The putative pterin-4-alpha-carbinolamine dehydratase from bacteria poses a problem of mixed chemistry. At the site considered here, prolines and aromatic rings lie among charged side chains, so a binder has to cover nonpolar patches while accommodating the charges beside them.

Target sequence: MSLAAKTCVPCKGGVDPLSRADAERYLSEIPGWQLSEDGRRIQREYKFKNFVQALAFVNKVGGLAEQEAHHPEIRFGWGHAQIELWTHKINGLHENDFIVAAKIDQPD

Starting nanobody (VHH) sequence: EVQLVESGGGLVQAGGSLRLSCAASGFTDSYSEDYWYRQAPGKQRVVVASINSNGTPRYSNSVKGRFTISRDNAKNTVYLQMNSLKPEDTAVYYCARRTFLVAGPKWHWGQGTQVTVSS

Backbone model:
């Protein structure tokens, strides 16, 4: 089952974050996403022609995040957006982060 | 009407090389992301490589070091150079383009080209 076909599940506290090795294995399914230097976050930047295209993209990401009950940090402006994912309860990466990332980039 | 058309597939022996082309027509947006996907028999379609609007390439682990994605904007063509081919690379290869519109992102697909790698 591909990452984009999975559904996020609530993350219990006390679970260890994914190791860098496991995170990198997940990253192979979502080219374009980058692992942070400390291995605790993933992020991707997007470019657009103007602000309205950036806003439309961000709104689609927001709707997807609501459906999964797992939310990114989003920064955007004229012609750009940055999406950052991690799981706050474990201060690190969980499979949910990669599921949302894959869904953001999933073809229709 | 926008269109993506793949070409360059065929039969090749293991260790060989192929160059796939994806000709794009009808697109006017300069801010798009281009992708190569592949689908092996009985398997799900998976991403192989991408190139973002800035020209930054990314690859799946299975093809890193062997495949190179590139784009020629003058010809409106995206390429996939495939070297050191393995039987596991046998699949239908699809190019895809994500455009970012006021209504949100939109995906466009080519029809696919068959690549068969024999041992």
């Amino acid at each position: 089952m591909s990452l984009a076909a999975k559904t996020c599940v609530p993350c219990k506290g006390g679970v260890d974050p994914l190791s860098r090795a496991d995170a990198e294995r997940y990253l192979s399914e979502i080219p374009g996403w980058q692992l942070s230097e400390d291995g605790r976050r993933i992020q991707r930047e997007y470019k657009f022609k103007n602000f309205v295209q950036a806003l439309a993209f961000v709104n689609k990401v927001g709707g997807l995040a609501e459906q999964e009950a797992h939310h990114p940090e989003i920064r955007f402006g004229w012609g750009h957006a940055q999406i950052e994912l991690w799981t706050h309860k474990i201060n690190g990466l969980h499979e949910n982060d990669f599921i949302v990332a894959a869904k953001i980039d999933q073809p229709d | 009407e926008v269109q993506l058309v793949e070409s360059g597939g065929g039969l090749v022996q293991a260790g060989g090389s192929l160059r796939l082309s994806c000709a794009a027509s009808g697109f006017t947006d300069s801010y798009s992301e281009d992708y190569w996907y592949r689908q092996a028999p009985g398997k799900q379609r998976v991403v192989v490589a991408s190139i973002n609007s800035n020209g930054t390439p990314r690859y799946s682990n299975s093809v890193k070091g062997r495949f190179t994605i590139s784009r020629d904007n003058a010809k409106n063509t995206v390429y996939l150079q495939m070297n050191s081919l393995k039987p596991e690379d046998t699949a239908v290869y699809y190019c895809a383009r994500r455009t970012f519109l006021v209504a949100g992102p939109k995906w466009h697909w080519g029809q696919g080209t068959q690549v068969t790698v024999s041992s």

All structures and binding effects described here are computed, and none is measured. Numbering is sequential along each chain and follows no antibody scheme. Each mutant is built on, and compared with, the best design so far, called the incumbent.

## Mutant 1: p.Val102Asp

After p.Val102Asp, the binder is predicted to show a large loss in affinity relative to the starting design. Val102 in CDR3 rests against target Val52, whereas the mutant has no reliably modelled binding mode. Placing a carboxylate beside a nonpolar side chain may be costly in this background, but no contacts are available to check that. The starting design stays.

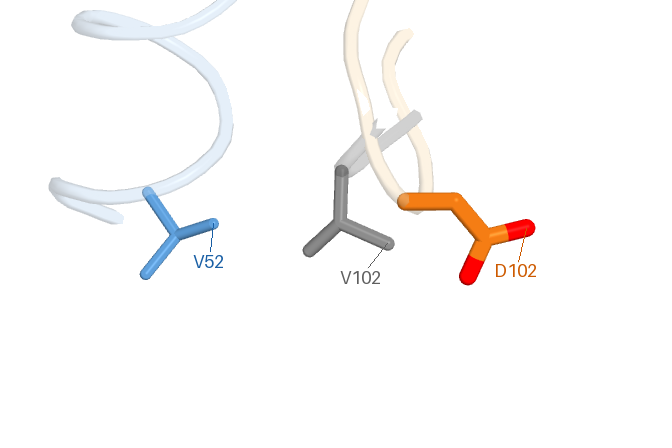
The p.Val102Asp site beside target Val52, with the old side chain in gray, the new one in orange and the target in blue. In every panel, a dashed line is a polar contact in that particular model; only those that persist from model to model count as bonds in the text.

## Mutant 2: p.Tyr31His + p.Arg98Lys

Once p.Tyr31His + p.Arg98Lys is in the sequence, predicted affinity is far lower. Tyr31 in CDR1 lies against target Lys47, Phe48 and Lys49. Arg98 in CDR3 forms a salt bridge with target Asp105 and a hydrogen bond to the backbone of target Ile104. The mutant cannot be placed with confidence, and this pair alone does not show which mutation is responsible. Both are dropped.

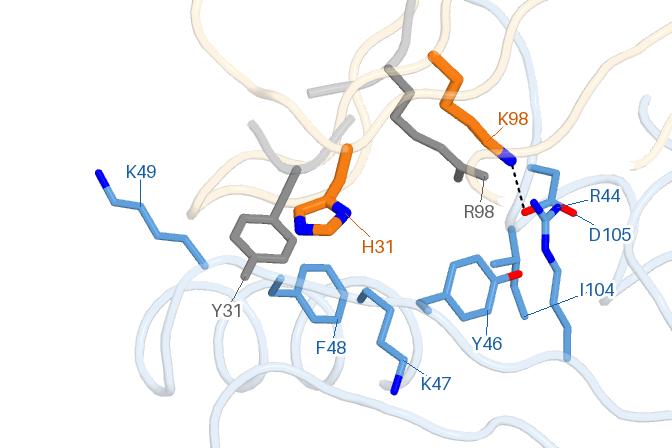
Mutations p.Tyr31His + p.Arg98Lys, with target Arg44, Lys47, Phe48, Lys49, Ile104 and Asp105.

## Mutant 3: p.Arg98Lys

Predicted affinity after p.Arg98Lys alone is greatly reduced, again without a dependable model of the complex. Lysine keeps the positive charge, so the position probably needs arginine's reach and multiple hydrogen-bond donors to engage target Asp105 and Ile104 together. Arg98 stays.

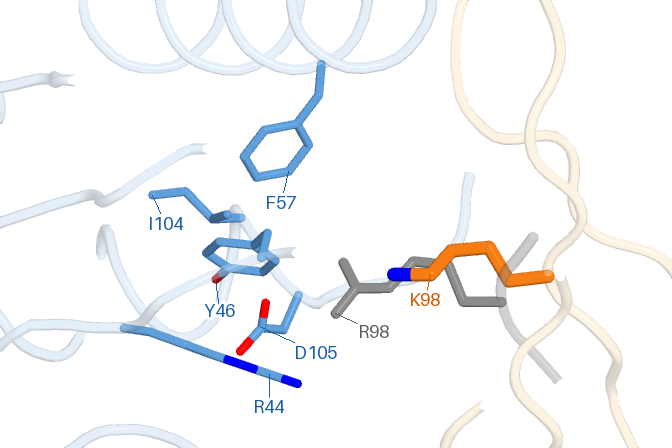
The p.Arg98Lys site among target Arg44, Tyr46, Phe57, Ile104 and Asp105.

## Mutant 4: p.Arg58Ala

After p.Arg58Ala, the binder shows a large predicted gain in affinity over the incumbent. Arg58 in CDR2 lies across target Pro31, Gly32 and Gln34, while alanine meets only Pro31. Binder Asn61 gains a backbone hydrogen bond to target Ser28, although binder Phe100 loses contact with target Tyr46. Removing a long, charged side chain with no salt-bridge partner may let the binder settle more comfortably on this loop. The mutant becomes the incumbent.

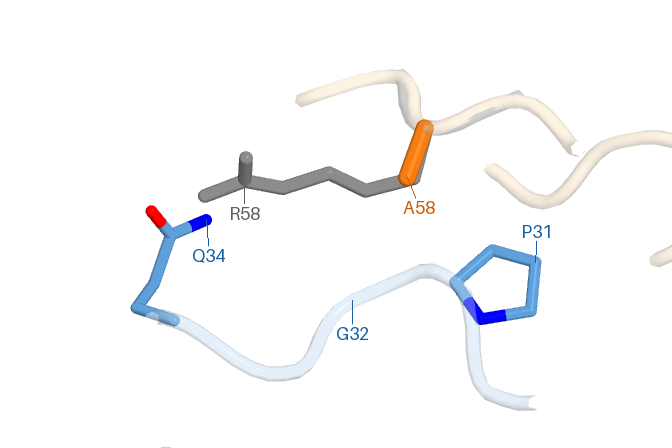
Mutation p.Arg58Ala, facing target Pro31, Gly32 and Gln34.

## Mutant 5: p.Ser32Ala

With p.Ser32Ala in the sequence, predicted affinity is higher. Neither residue at this CDR1 position makes a persistent target contact, so the contacts do not explain the gain. An effect on loop shape is possible. Ala32 is carried forward.

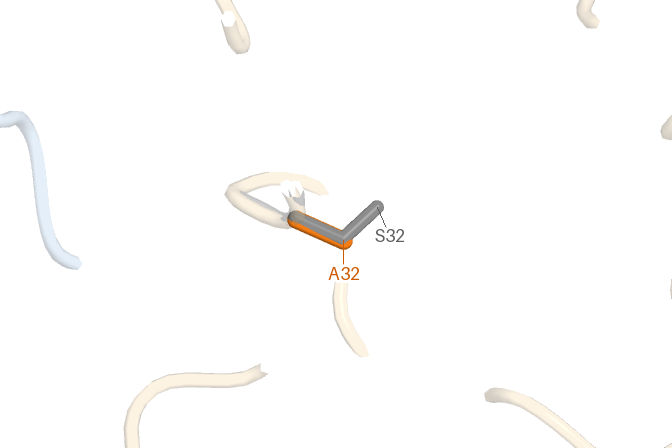
The p.Ser32Ala site, with no target residue near enough to be drawn.

## Mutant 6: p.Phe100Met

Computed affinity after p.Phe100Met is sharply reduced. Phe100 in CDR3 contacts target Phe48 and Phe57. Methionine retains Phe48 and the backbone hydrogen bond to target Gln53, but loses Phe57. Binder Tyr31 also loses contact with target Lys47, and hydrogen bonds from binder Tyr35 to target Arg44 and from binder Asn61 to target Ser28 disappear. An aromatic ring here probably steadies the wider interface. Phe100 stays.

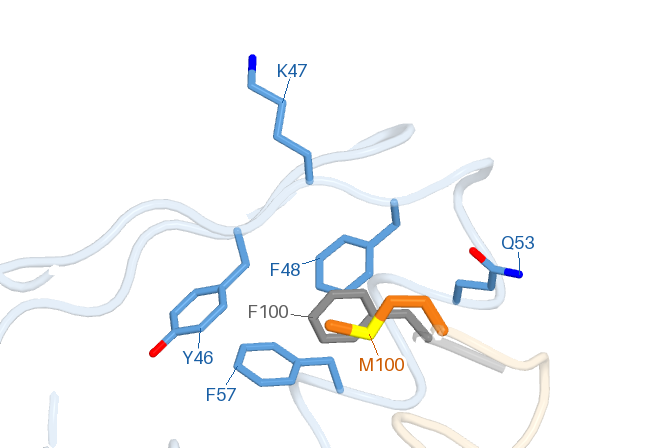
Mutation p.Phe100Met, with target Tyr46, Lys47, Phe48, Gln53 and Phe57.

## Mutant 7: p.Val102Asp + p.Ala103Thr

After p.Val102Asp + p.Ala103Thr, the binder is predicted to gain affinity over the incumbent. Asp102 contacts target Val52 as valine does, and Thr103, like alanine, only grazes target Ala56, so the contacts offer no explanation. The contrast with mutant 1 could come from Thr103 or from the Ala58 and Ala32 now present. Both mutations are carried forward, with neither credited alone.

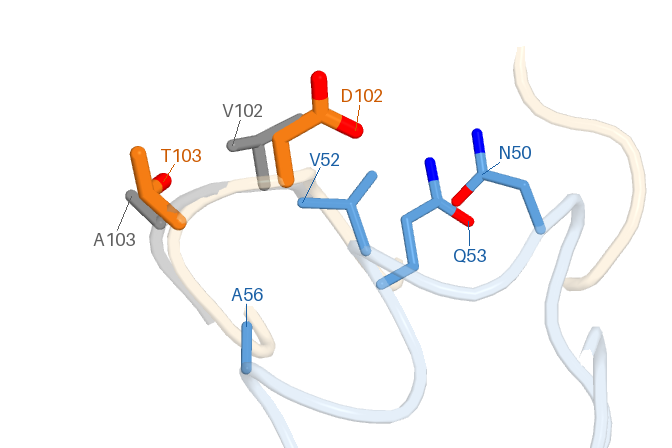
Mutations p.Val102Asp + p.Ala103Thr, near target Asn50, Val52, Gln53 and Ala56.

## Mutant 8: p.Trp107Phe

Once p.Trp107Phe is in place, expected affinity is lower. Either ring at this CDR3 position lies against target Gln106 and Pro107, but the mutant loses the hydrogen bond from binder Tyr35 to target Arg44. The smaller ring may cover the target's C-terminal segment less well. Trp107 is retained.

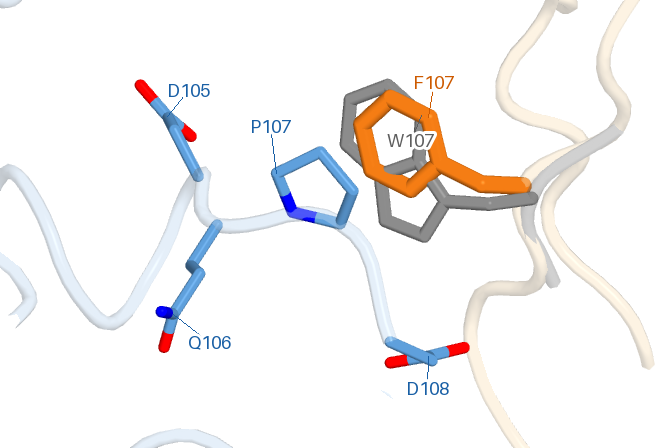
The p.Trp107Phe site against target Asp105, Gln106, Pro107 and Asp108.

## Mutant 9: p.Ala58Met + p.Tyr59Val

Modelled affinity after p.Ala58Met + p.Tyr59Val is reduced. Met58 still meets target Pro31, while Val59 gives up tyrosine's faint contact with it. Binder Tyr35 and Asn61 lose their hydrogen bonds to the target. Renewed bulk at position 58 would fit the arginine result, but the two mutations are not separated. Neither is kept.

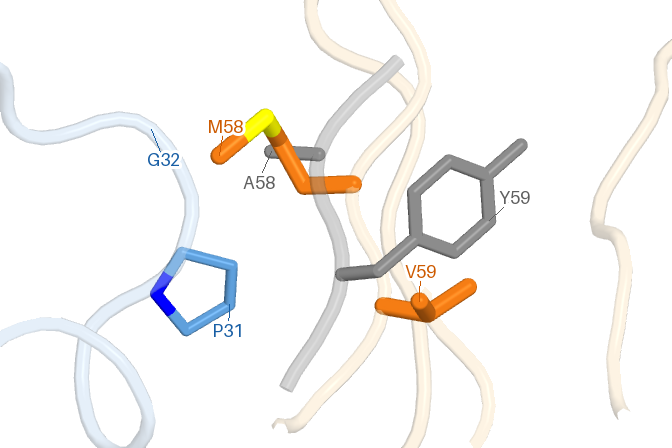
Mutations p.Ala58Met + p.Tyr59Val, beside target Pro31 and Gly32.

## Mutant 10: p.Ala58Gly

After p.Ala58Gly, the binder shows approximate parity with the incumbent in predicted affinity. Glycine only brushes target Pro31 and Gly32, but binder Ser50 now rests on Pro31, perhaps making up for the missing methyl group. Ala58 stays.

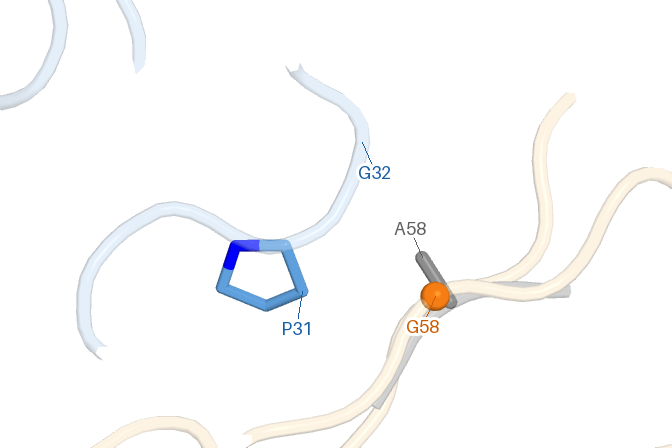
The p.Ala58Gly site, with target Pro31 and Gly32.

## Mutant 11: p.Leu101Thr

With p.Leu101Thr in the sequence, predicted affinity is about the same. Both side chains merely skim target Gln53 and Ala56, which may explain the tolerance at this CDR3 position. Binder Gln44 loses a hydrogen bond to the backbone of target Ser2 at no evident cost. The incumbent stands.

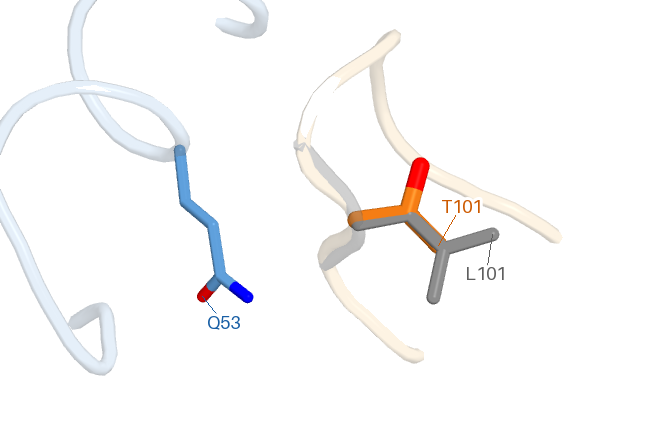
Mutation p.Leu101Thr, near target Gln53.

## Mutant 12: p.Trp107Lys

Predicted affinity after p.Trp107Lys is greatly reduced. Tryptophan covers target Gln106 and Pro107, whereas the lysine mutant yields no trustworthy complex. A flexible, charged chain is probably a poor substitute for a broad ring against proline. The mutation is dropped.

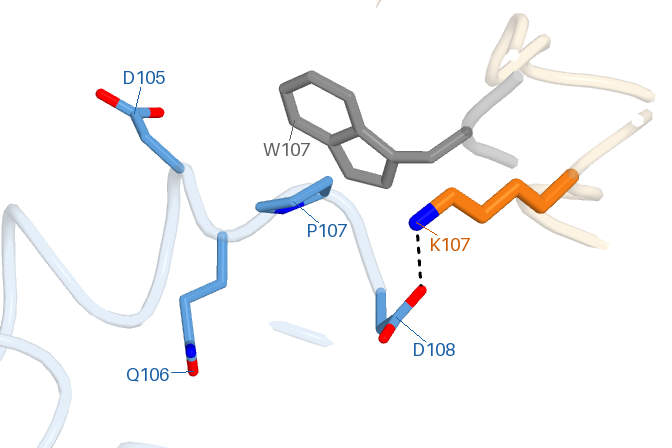
Mutation p.Trp107Lys, with target Asp105, Gln106, Pro107 and Asp108.

## Mutant 13: p.Tyr35Asn + p.Tyr59Trp

After p.Tyr35Asn + p.Tyr59Trp, the binder is expected to lose affinity relative to the incumbent. Asn35 in CDR1 lacks tyrosine's hydrogen bond to target Arg44, and Trp59, like Tyr59, hardly reaches target Pro31. Binder Asn61 also loses its backbone hydrogen bond to target Ser28. Either mutation could contribute, and neither is kept.

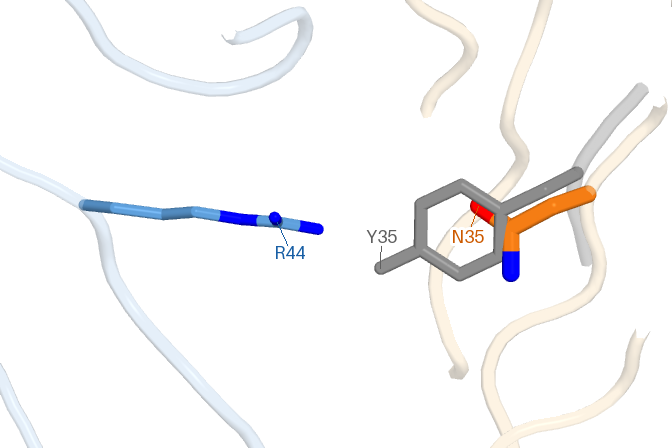
The p.Tyr35Asn site of this pair, with target Arg44.

## Mutant 14: p.Tyr35Asp + p.Pro105Glu

Once p.Tyr35Asp + p.Pro105Glu is in the sequence, computed affinity is lower. Pro105 in CDR3 lies against target Phe57 and Lys60; glutamate forms a salt bridge with Lys60 but leaves Phe57. Asp35 does not keep the hydrogen bond to target Arg44. Binder Arg98 also fits less closely against target Asp105 and sits near the like charge of Lys60. These costs apparently outweigh the new salt bridge, and the pair is dropped.

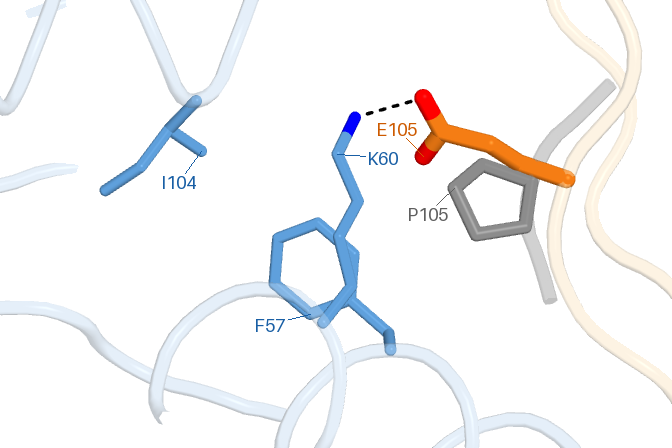
The p.Pro105Glu site of this pair, with target Phe57, Lys60 and Ile104.

## Mutant 15: p.Phe100Trp

Predicted affinity after p.Phe100Trp is essentially unchanged. Tryptophan preserves phenylalanine's contacts, adds packing against target Tyr46 and Gln53, and donates a hydrogen bond to the backbone of target Lys47. The extra contacts bring no clear benefit, suggesting that a ring spanning target Phe48 and Phe57 already meets the main need. Phe100 stays.

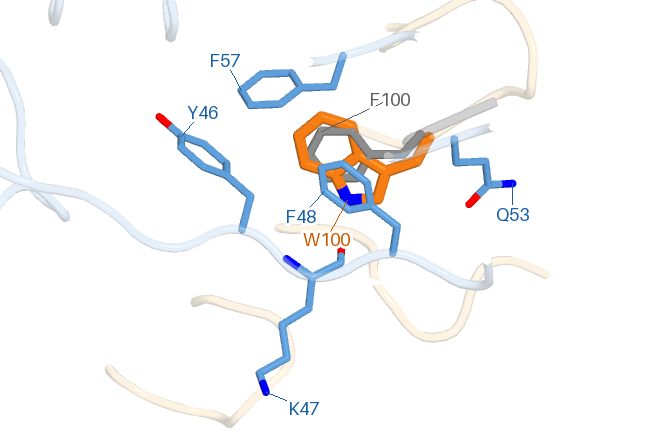
Mutation p.Phe100Trp, among target Tyr46, Lys47, Phe48, Gln53 and Phe57.

## Mutant 16: p.Asn54Asp

After p.Asn54Asp, the binder roughly matches the incumbent in modelled affinity. Asn54 in CDR2 makes only glancing contact with target Lys47, and aspartate forms no lasting contact despite its complementary charge. The mutation is not adopted.

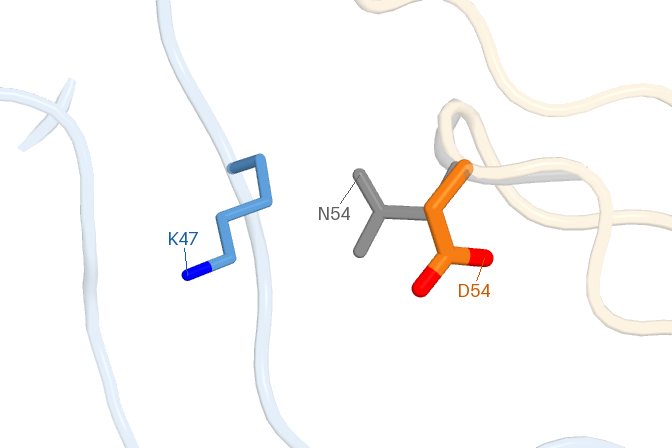
The p.Asn54Asp site, near target Lys47.

## Mutant 17: p.Tyr35Asn

With p.Tyr35Asn alone, predicted affinity is lower. The hydrogen bond to target Arg44 disappears, probably because asparagine, like aspartate, is too short to reach. This mutation could therefore account for the loss in mutant 13, although the effect of Trp59 remains unknown. Tyr35 stays.

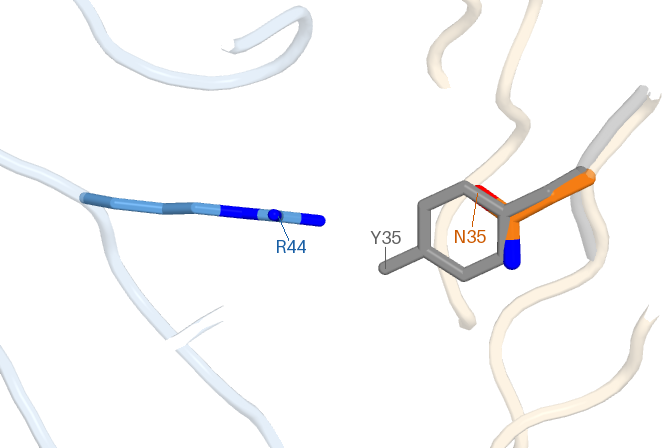
Mutation p.Tyr35Asn, opposite target Arg44.

## Mutant 18: p.Asp102Ser

Expected affinity after p.Asp102Ser is about unchanged. Serine maintains the contact with target Val52, while binder Gln44 loses its hydrogen bond to the backbone of target Ser2. The negative charge at binder position 102 thus appears dispensable. The incumbent keeps Asp102.

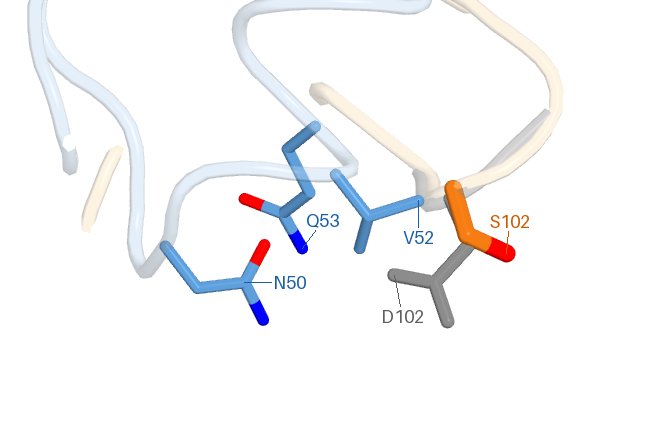
The p.Asp102Ser site, with target Asn50, Val52 and Gln53.

## Mutant 19: p.Trp107Arg

After p.Trp107Arg, the binder is predicted to show a large loss in affinity relative to the incumbent. As with lysine, no convincing bound arrangement emerges. Despite the nearby target Asp105 and Asp108, a positive charge seems unable to replace an aromatic face on target Gln106 and Pro107. Trp107 stays.

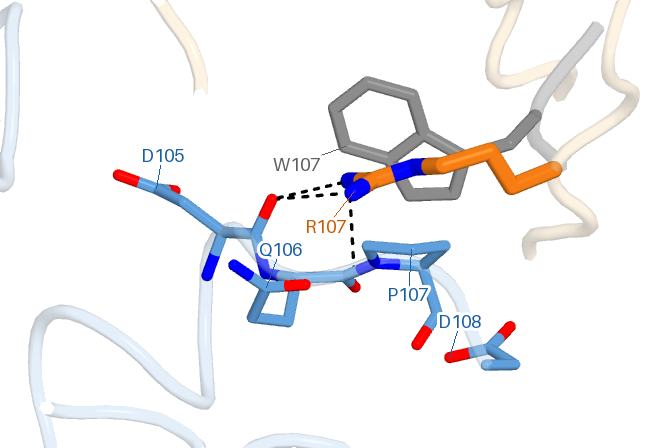
Mutation p.Trp107Arg, beside target Asp105, Gln106, Pro107 and Asp108.

## The final design and what the target favors

The best design overall is mutant 7, which carries p.Ser32Ala + p.Arg58Ala + p.Val102Asp + p.Ala103Thr. Its predicted affinity is far above that of the starting design, and its interface is modelled with confidence.

Final sequence: EVQLVESGGGLVQAGGSLRLSCAASGFTDSYAEDYWYRQAPGKQRVVVASINSNGTPAYSNSVKGRFTISRDNAKNTVYLQMNSLKPEDTAVYYCARRTFLDTGPKWHWGQGTQVTVSS

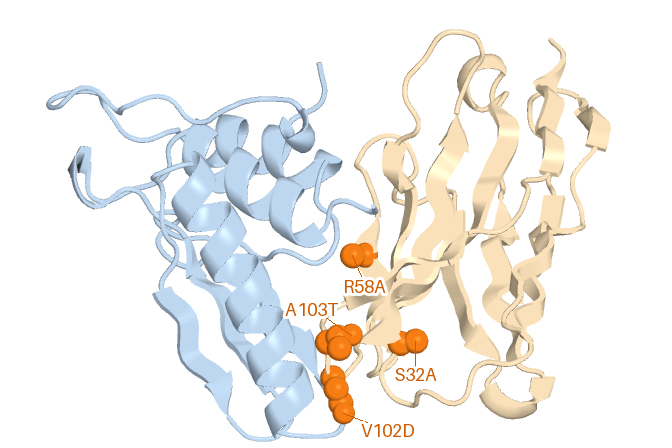
The whole final complex, with the target in pale blue, the binder in pale orange and the side chains that differ from the start as orange spheres.

The predictions favor two aromatic anchors on the binder: phenylalanine or tryptophan at position 100, against target Phe48 and Phe57, and tryptophan at 107, over target Gln106 and Pro107. They also favor two long polar side chains, Arg98 for target Asp105 and the Ile104 backbone, and Tyr35 for target Arg44. Binder position 58, facing target Pro31, does best as alanine or glycine, and alanine is preferred to serine at 32 for reasons the contacts do not reveal.

Further modelled contacts, not tested individually, join binder Tyr31 to target Lys47 through Lys49, binder Glu33 to target Arg44, and binder Pro105 to target Phe57 and Lys60. In the binder's framework, Val47 meets target Pro31, and Tyr37 and Trp109 meet target Pro107.

Binder positions 54 and 101 tolerate the substitutions tried. Position 102 accepts aspartate or serine in the final background, though aspartate fares badly in the starting one. The predictions argue against arginine at 58, lysine at 98, methionine at 100, a short polar residue at 35, and a smaller ring or, above all, a basic side chain at 107.